Q: The target is the Gll3955 protein from Gloeobacterales.

Target sequence: MWRSGVLAGLAAGLVLPGLVSAQADIQNNYNGAYLEGRSVAEQNLKQAQFYKANLRGVDFSSSDLRGASLFAASLRGANFNKARLDDAELSNADLQGAKLDQAVLAGAYMTAARLKDVSVDGADFTGTIINNQQKTYQCGRATGTNGLTKRQTRRTLGC

Starting binder: MDRLEKEILRTADFLSEEKLEEGIFTEKQIETVREKALKYYRENAGKSARQAVADAATFIVAVFSPELSDKKYSEEEIEEILS

Co-folded model of the target and the binder:
């Protein structure tokens, strides 16, 4: 049985402290969770499930989200700087104003994702499933090279 | 059904759910859009499956959630799509 009590907030009105998030990796299911403004930076969240979760302003910086599902999640203003999102499912997610600087999105599914005002400097979009309109928009804005993959963001977008 | 086809249908169902409840689209219209998106994907996946799924999703957004889409269809195009 899942211990949703970790997410429901023990006496202190739960945040996901880094230590607790590492343990939640075993259970991995945060579907529909309300985690707005929380910090899960530098955590192992591979294959974690955040289907339709409220993740506005969540700090995922430097976290490992490879293969995670963020389908239809609310991610406005979320921080994914330096995160690993390889093969993550971000389809239909609302990423308006999110930060993806230095993120690796190789092979991620971003169909119908809302990417207005997203920062993408140094992000790696190699093989990312994203529509041509978004590729064109990001090509007009993208700069930088990913520090991990050594790929230029503009080249990974096919600019 | 392969994973990318499931992605297409999951997108269509997610974006149309509230519109069906509100009566903006009928079940038949939603199924027509689903079928056309899958047909497009199947016809184009051999060239690039990733691009085909992205284009199919763009079509779905433009029909069900035009306020979220840079791609715009005229009223006449929408009528043809939904017929």
């Amino acid at each position: 049985m899942w211990r949703s009590g970790v997410l429901a907030g023990l006496a202190a009105g739960l945040v996901l402290p880094g230590l607790v998030s590492a343990q939640a990796d075993i259970q991995n299911n945060y579907n529909g969770a309300y985690l707005e403004g929380r910090s899960v930076a530098e955590q192992n969240l591979k294959q974690a499930q955040f289907y339709k979760a409220n993740l506005r302003g969540v700090d995922f910086s430097s976290s490992d989200l490879r293969g995670a599902s963020l389908f239809a999640a609310s991610l406005r203003g979320a921080n994914f700087n330096k995160a690993r999102l390889d093969d993550a499912e971000l389809s239909n997610a609302d990423l308006q104003g999110a930060k993806l600087d230095q993120a690796v999105l190789a092979g991620a599914y971003m169909t119908a994702a809302r990417l207005k005002d997203v920062s993408v400097d140094g992000a790696d979009f190699t093989g990312t499933i994203i529509n041509n309109q978004q590729k064109t928009y990001q090509c007009g804005r993208a700069t930088g090279t990913n520090g991990l993959t050594k790929r230029q963001t503009r080249r990974t977008l096919g600019c | 059904m392969d994973r990318l086809e499931k992605e297409i249908l999951r997108t269509a169902d997610f974006l149309s759910e509230e519109k069906l409840e509100e009566g903006i689209f009928t079940e038949k219209q939603i199924e027509t859009v689903r079928e056309k998106a899958l047909k497009y994907y199947r016809e184009n996946a051999g060239k690039s499956a990733r691009q085909a799924v992205a284009d199919a999703a763009t079509f779905i957004v433009a029909v069900f959630s035009p306020e979220l889409s840079d791609k715009k269809y005229s009223e006449e195009e929408i009528e043809e799509i939904l017929s």

All structures and binding effects here are computed, not measured. What happens with the binder replacements E7L and D70T?

A: They are predicted to be tolerated. In helix 1, leucine trades hydrogen bonds with target S91 and T111 for packing against F71 and Y109, and removes a negative charge near target E89. The loop's T70 gains a hydrogen bond to target Q133, while binder R10 loses its salt bridge to E89. Gains and losses may cancel, and the starting design stays.

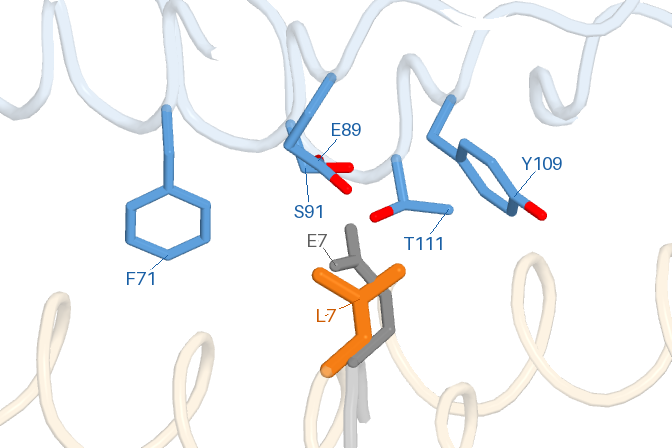
Binder E7L near target E89, S91 and Y109, with the old side chain gray, the new one orange and target residues blue. Each close-up shows one of several predicted models, with close polar atoms joined by dashes; the text goes by what most predictions agree on, which may be fewer bonds.

Q: What about E7Q, D70S and K71L?

A: This variant is predicted to diminish binding and is dropped. Glutamine could in principle keep E7's hydrogen bonds without its charge, and binder D70 and K71 only graze target Q133. With no reliable placement on the target, the cause is unclear.

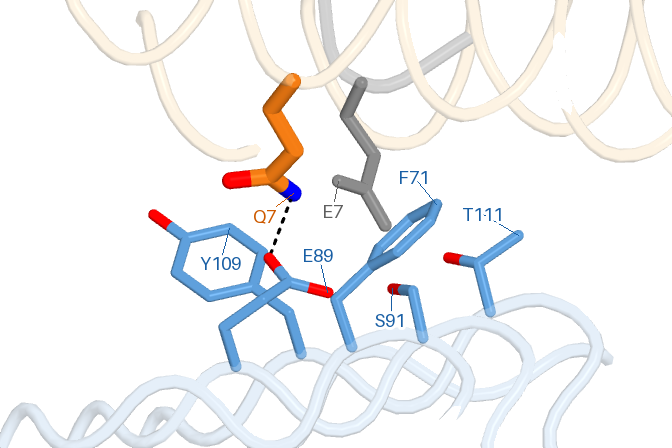
Binder E7Q beside target E89, S91 and T111.

Q: And L4I with R10K?

A: The pair is predicted to be damaging and is not kept. Binder L4 rests on target Y109, while R10 lies against Y51 and F71 and pairs with E89. Isoleucine branches earlier and lysine lacks arginine's flat tip, so either may fit less well, but the binding mode is uncertain.

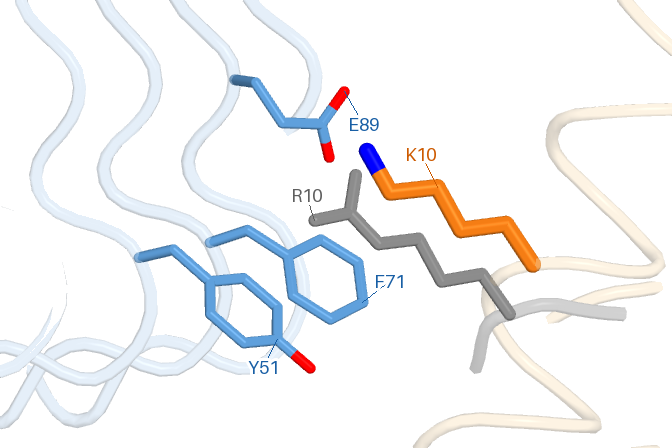
Binder R10K with target Y51, F71 and E89.

Q: How do A54M and D70I fare?

A: Binding is predicted to diminish, so neither stays. Binder A54 in helix 3 sits against target I130 and N131, where methionine may be too bulky. No dependable complex emerges, and D70I could also contribute.

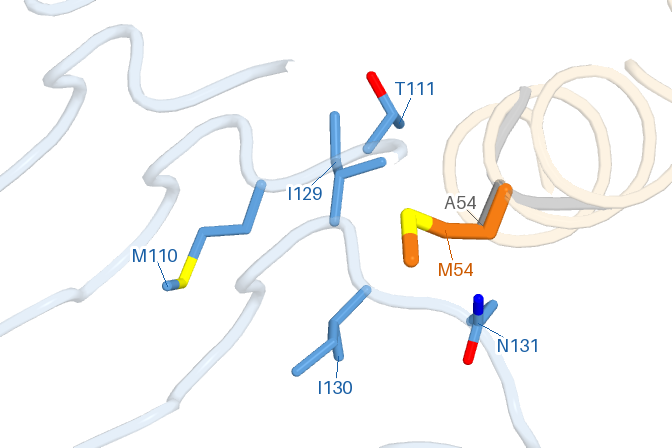
Binder A54M, laid onto the earlier pose, near target I130 and N131.

Q: What do L4F and D70E do?

A: They are predicted to boost binding, making this the best design so far. Phenylalanine keeps leucine's contact with target Y109 and also reaches I129, while E70 still only brushes target Q133. The ring's wider hydrophobic coverage is the likelier cause, though the replacements are not separated.

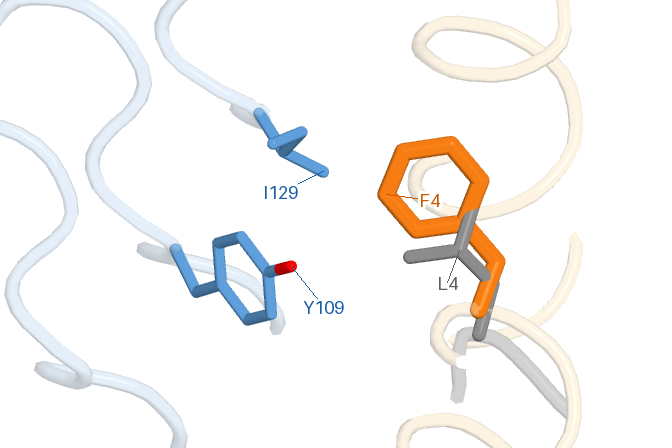
Binder L4F with target Y109 and I129.

Q: Building on that, what about T58D and V61I?

A: This variant is predicted to be damaging and is set aside. Binder position 58 shifts its hydrogen bond from target N131 to N132, which binder D55 now also bonds, and I61 keeps valine's contact with target A112. Binder A54 loses its packing on target I130 and N131, suggesting a looser helix 3.

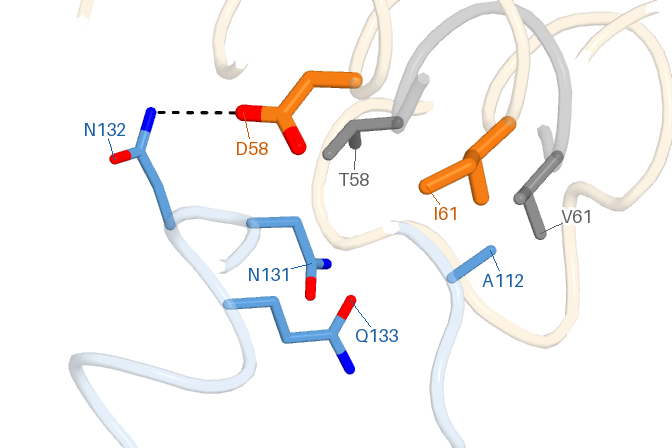
Binder T58D and V61I near target A112, N131 and N132.

Q: And R10K, R50L and E70D?

A: Predicted binding diminishes sharply, and all three are discarded. Binder R50 lies against target G127 and I129 and hydrogen-bonds to the G127 backbone, which a leucine side chain cannot do. R10K also alters the contact with target F71 and E89. Without a credible pose, the blame cannot be divided.

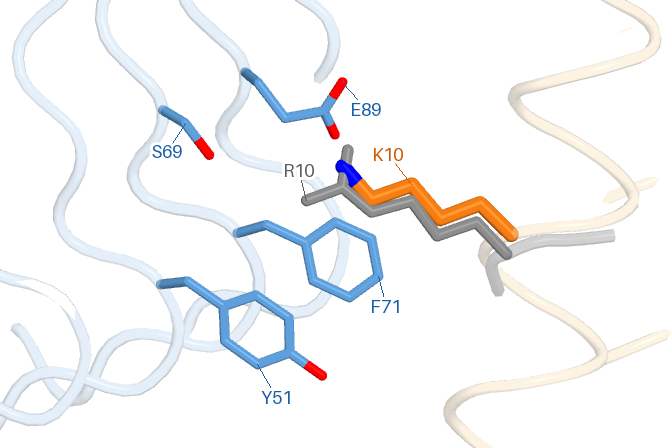
Binder R10K beside target F71 and E89.

Q: What comes of T11V, L15Q and L68Y?

A: They are predicted to be advantageous and are carried forward. Valine gives up threonine's hydrogen bond to target N92, but Q15 supplies one where leucine hardly reached. Y68, like the leucine before it, rests against target R114, and its ring may suit arginine's flat face. Binder A54 loses contact with target I130.

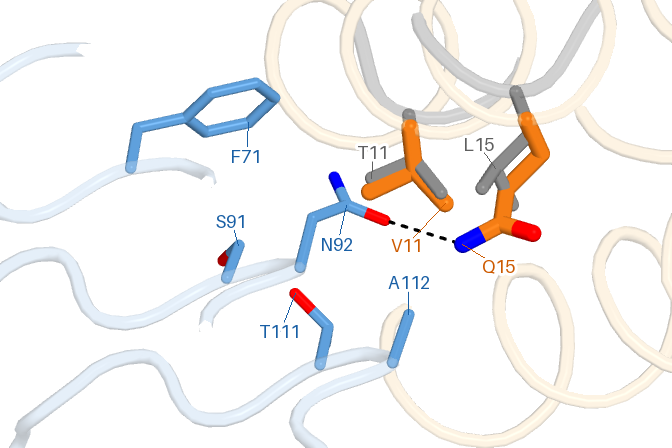
Binder T11V and L15Q around target N92.

Q: What if V11T restores the threonine, alongside Q51D?

A: This is predicted to boost binding and becomes the best design so far. T11 again hydrogen-bonds to target N92, probably suiting that polar spot better than valine. D51, like glutamine, only skims target N132 and K135, though its charge complements the lysine. Binder E17 gains a salt bridge to target K52, while binder V53 leaves target I129.

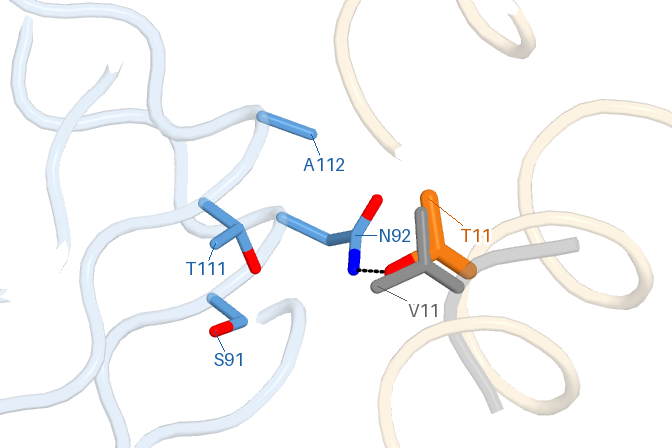
Binder V11T near target S91, N92 and T111.

Q: How about R3N and F14T?

A: The pair is predicted to be severely damaging and is dropped. Binder R3 pairs with target E89 and lies on Y109, whereas asparagine makes no lasting contact. F14 spans target K52, F71, A72 and N92, but threonine reaches only F71. Both shorter side chains give up contact surface, which probably explains the loss.

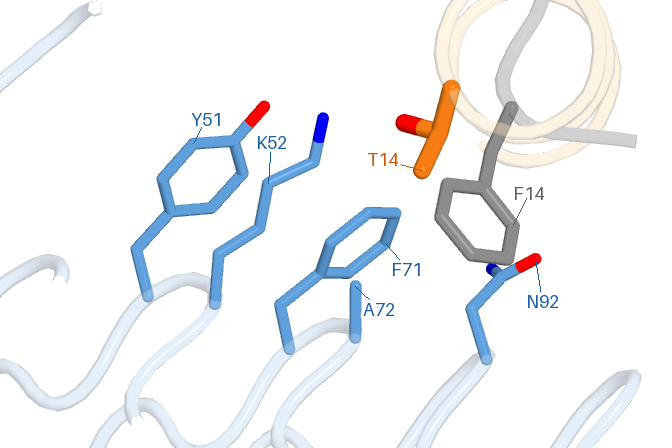
Binder F14T with target K52, F71, A72 and N92.

Q: And R3M, R50N and Y68H?

A: These are predicted to be tolerated, leaving the best design so far unchanged. M3 loses arginine's contacts, and N50 keeps target I129 but not G127. H68 stays against target R114 and adds a hydrogen bond, perhaps compensating. Since binder R3 can be spared here, F14T looks the likelier problem in the previous variant.

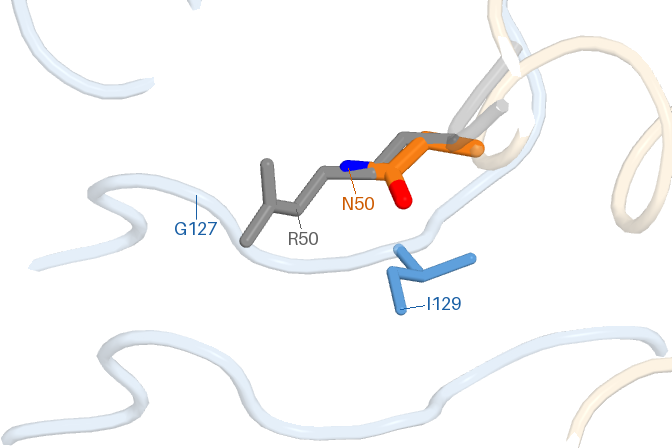
Binder R50N near target G127 and I129.

Q: What happens with F4Y, F14L and A54G?

A: They are predicted to diminish binding and are not retained. The binder shifts: Y4 keeps target I129 but loses Y109, L14 touches F71 and E89 instead of phenylalanine's broad patch, and G54 scarcely meets N131. Binder E7 also loses its hydrogen bonds to target S91 and T111. New contacts, including binder E18 with target Y51, apparently fall short of compensating.

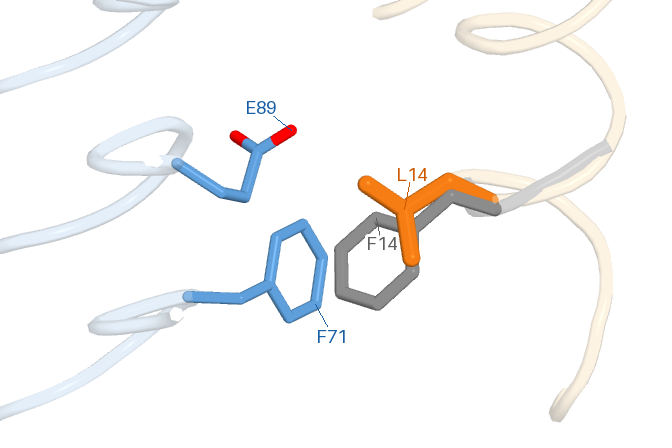
Binder F14L near target F71 and E89, with the old binder laid onto the new pose.

Q: What about R10W and R34Y?

A: This variant is predicted to be advantageous and becomes the best design so far. Tryptophan gives up the salt bridge to target E89, keeps F71, and adds target L10, P17 and G18. The pose shifts, bringing binder L9, D13 and E27 against target V6, R3 and W2, respectively. Binder position 34 in helix 2 has no stable target contact before or after, so the large hydrophobic ring of W10 probably drives the gain.

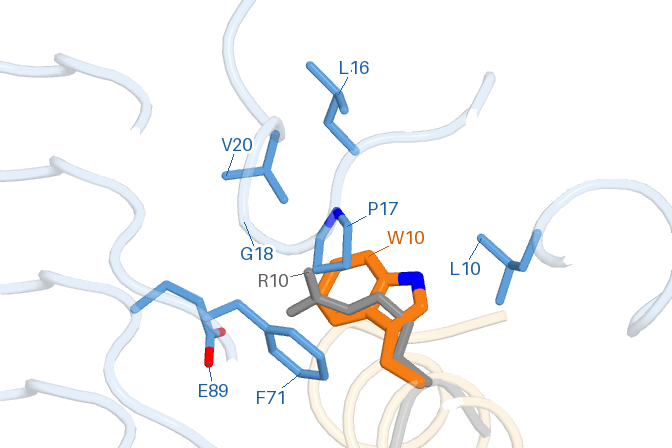
Binder R10W with target L10, P17, G18 and F71, with the old binder laid onto the new pose.

Q: From there, how do E7K, K28D and D51E fare?

A: They are predicted to diminish binding greatly and are discarded. Lysine might seem a better neighbor for target E89, but binder E7 hydrogen-bonds to S91 and T111 and rests on Y109. Binder D51 now pairs with target K135, so extra length may disturb it, while binder K28 only grazes target M1. No reliable pose distinguishes these possibilities.

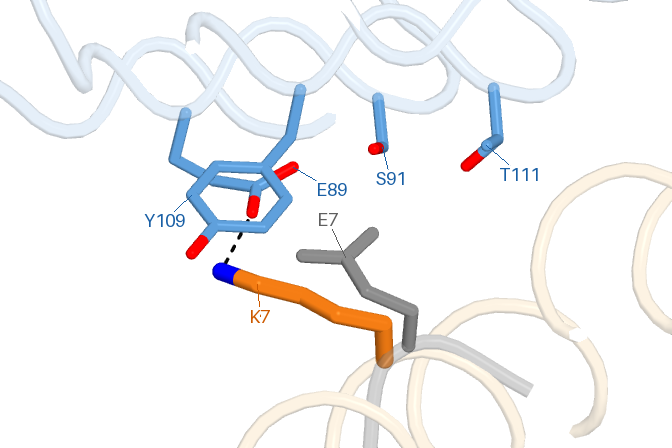
Binder E7K among target E89, S91, Y109 and T111.

Q: And R3E with Y68W?

A: Heavy damage to binding is predicted, so neither is kept. Glutamate at binder position 3 would repel target E89, unlike the neutral methionine tolerated earlier. Tryptophan may also disrupt Y68's packing and current hydrogen bond with target R114. Both are inferences, as the variant has no trustworthy placement.

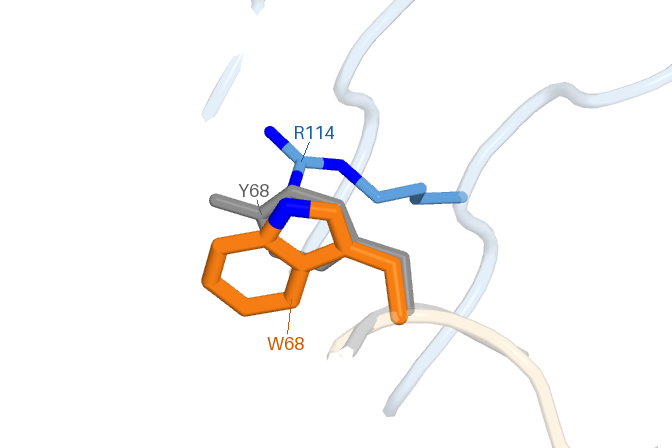
Binder Y68W, laid onto the earlier pose, beside target R114.

Q: What about W10R, R50K and Y68D?

A: The combination is predicted to be strongly damaging and is dropped. It removes the ring against target L10, P17 and G18, alters the side chain bonding to G127, and takes the aromatic face away from R114. Aspartate could pair with that arginine, but no convincing complex forms.

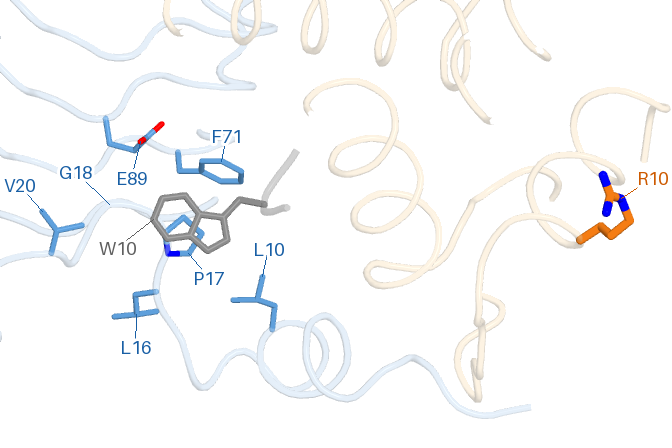
Binder W10R, laid onto the earlier pose, near target L10, P17, G18 and F71.

Q: Which design is best overall?

A: The variant that adds R10W and R34Y. It also carries L4F, L15Q, Q51D, L68Y and D70E, and is predicted to bind far better than the start, with a confidently modelled interface.

Final binder: MDRFEKEILWTADFQSEEKLEEGIFTEKQIETVYEKALKYYRENAGKSARDAVADAATFIVAVFSPEYSEKKYSEEEIEEILS

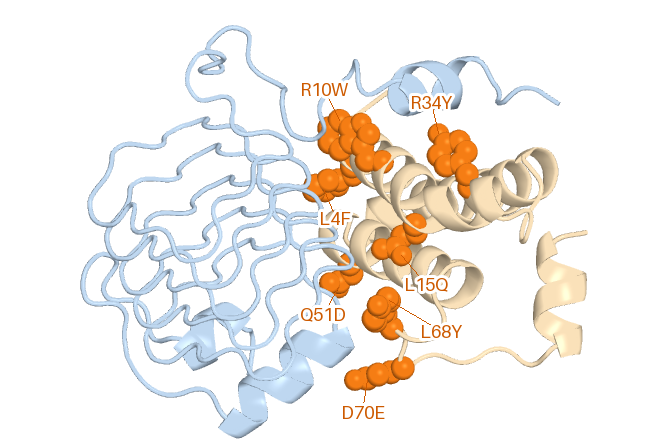
The final complex, with the target pale blue, the binder pale orange and side chains that differ from the start as orange spheres.

Q: What does this target want from a binder?

A: The predictions favor aromatic side chains along binder helix 1: F4 on target Y109 and I129, W10 on L10, P17, G18 and F71, and F14 across K52, F71, A72 and N92. Polar partners surround them, with binder E7 bonding to target S91 and T111, binder T11 and Q15 to N92, and binder R3, D13 and E17 pairing with target E89, R3 and K52, respectively.

In helix 3, they favor a small A54 and a hydrogen-bonding T58 against target N131, with binder D51 facing target K135. Binder R50 meets target G127 and I129, though a variant with asparagine there is tolerated. At binder position 68, tyrosine or histidine suits target R114.

The predictions disfavor variants with a smaller residue at binder position 14, methionine or glycine at 54, glutamate at 3, lysine at 7 or 10, or aspartate at 58. Each comes with other replacements, so these are cautions rather than isolated effects.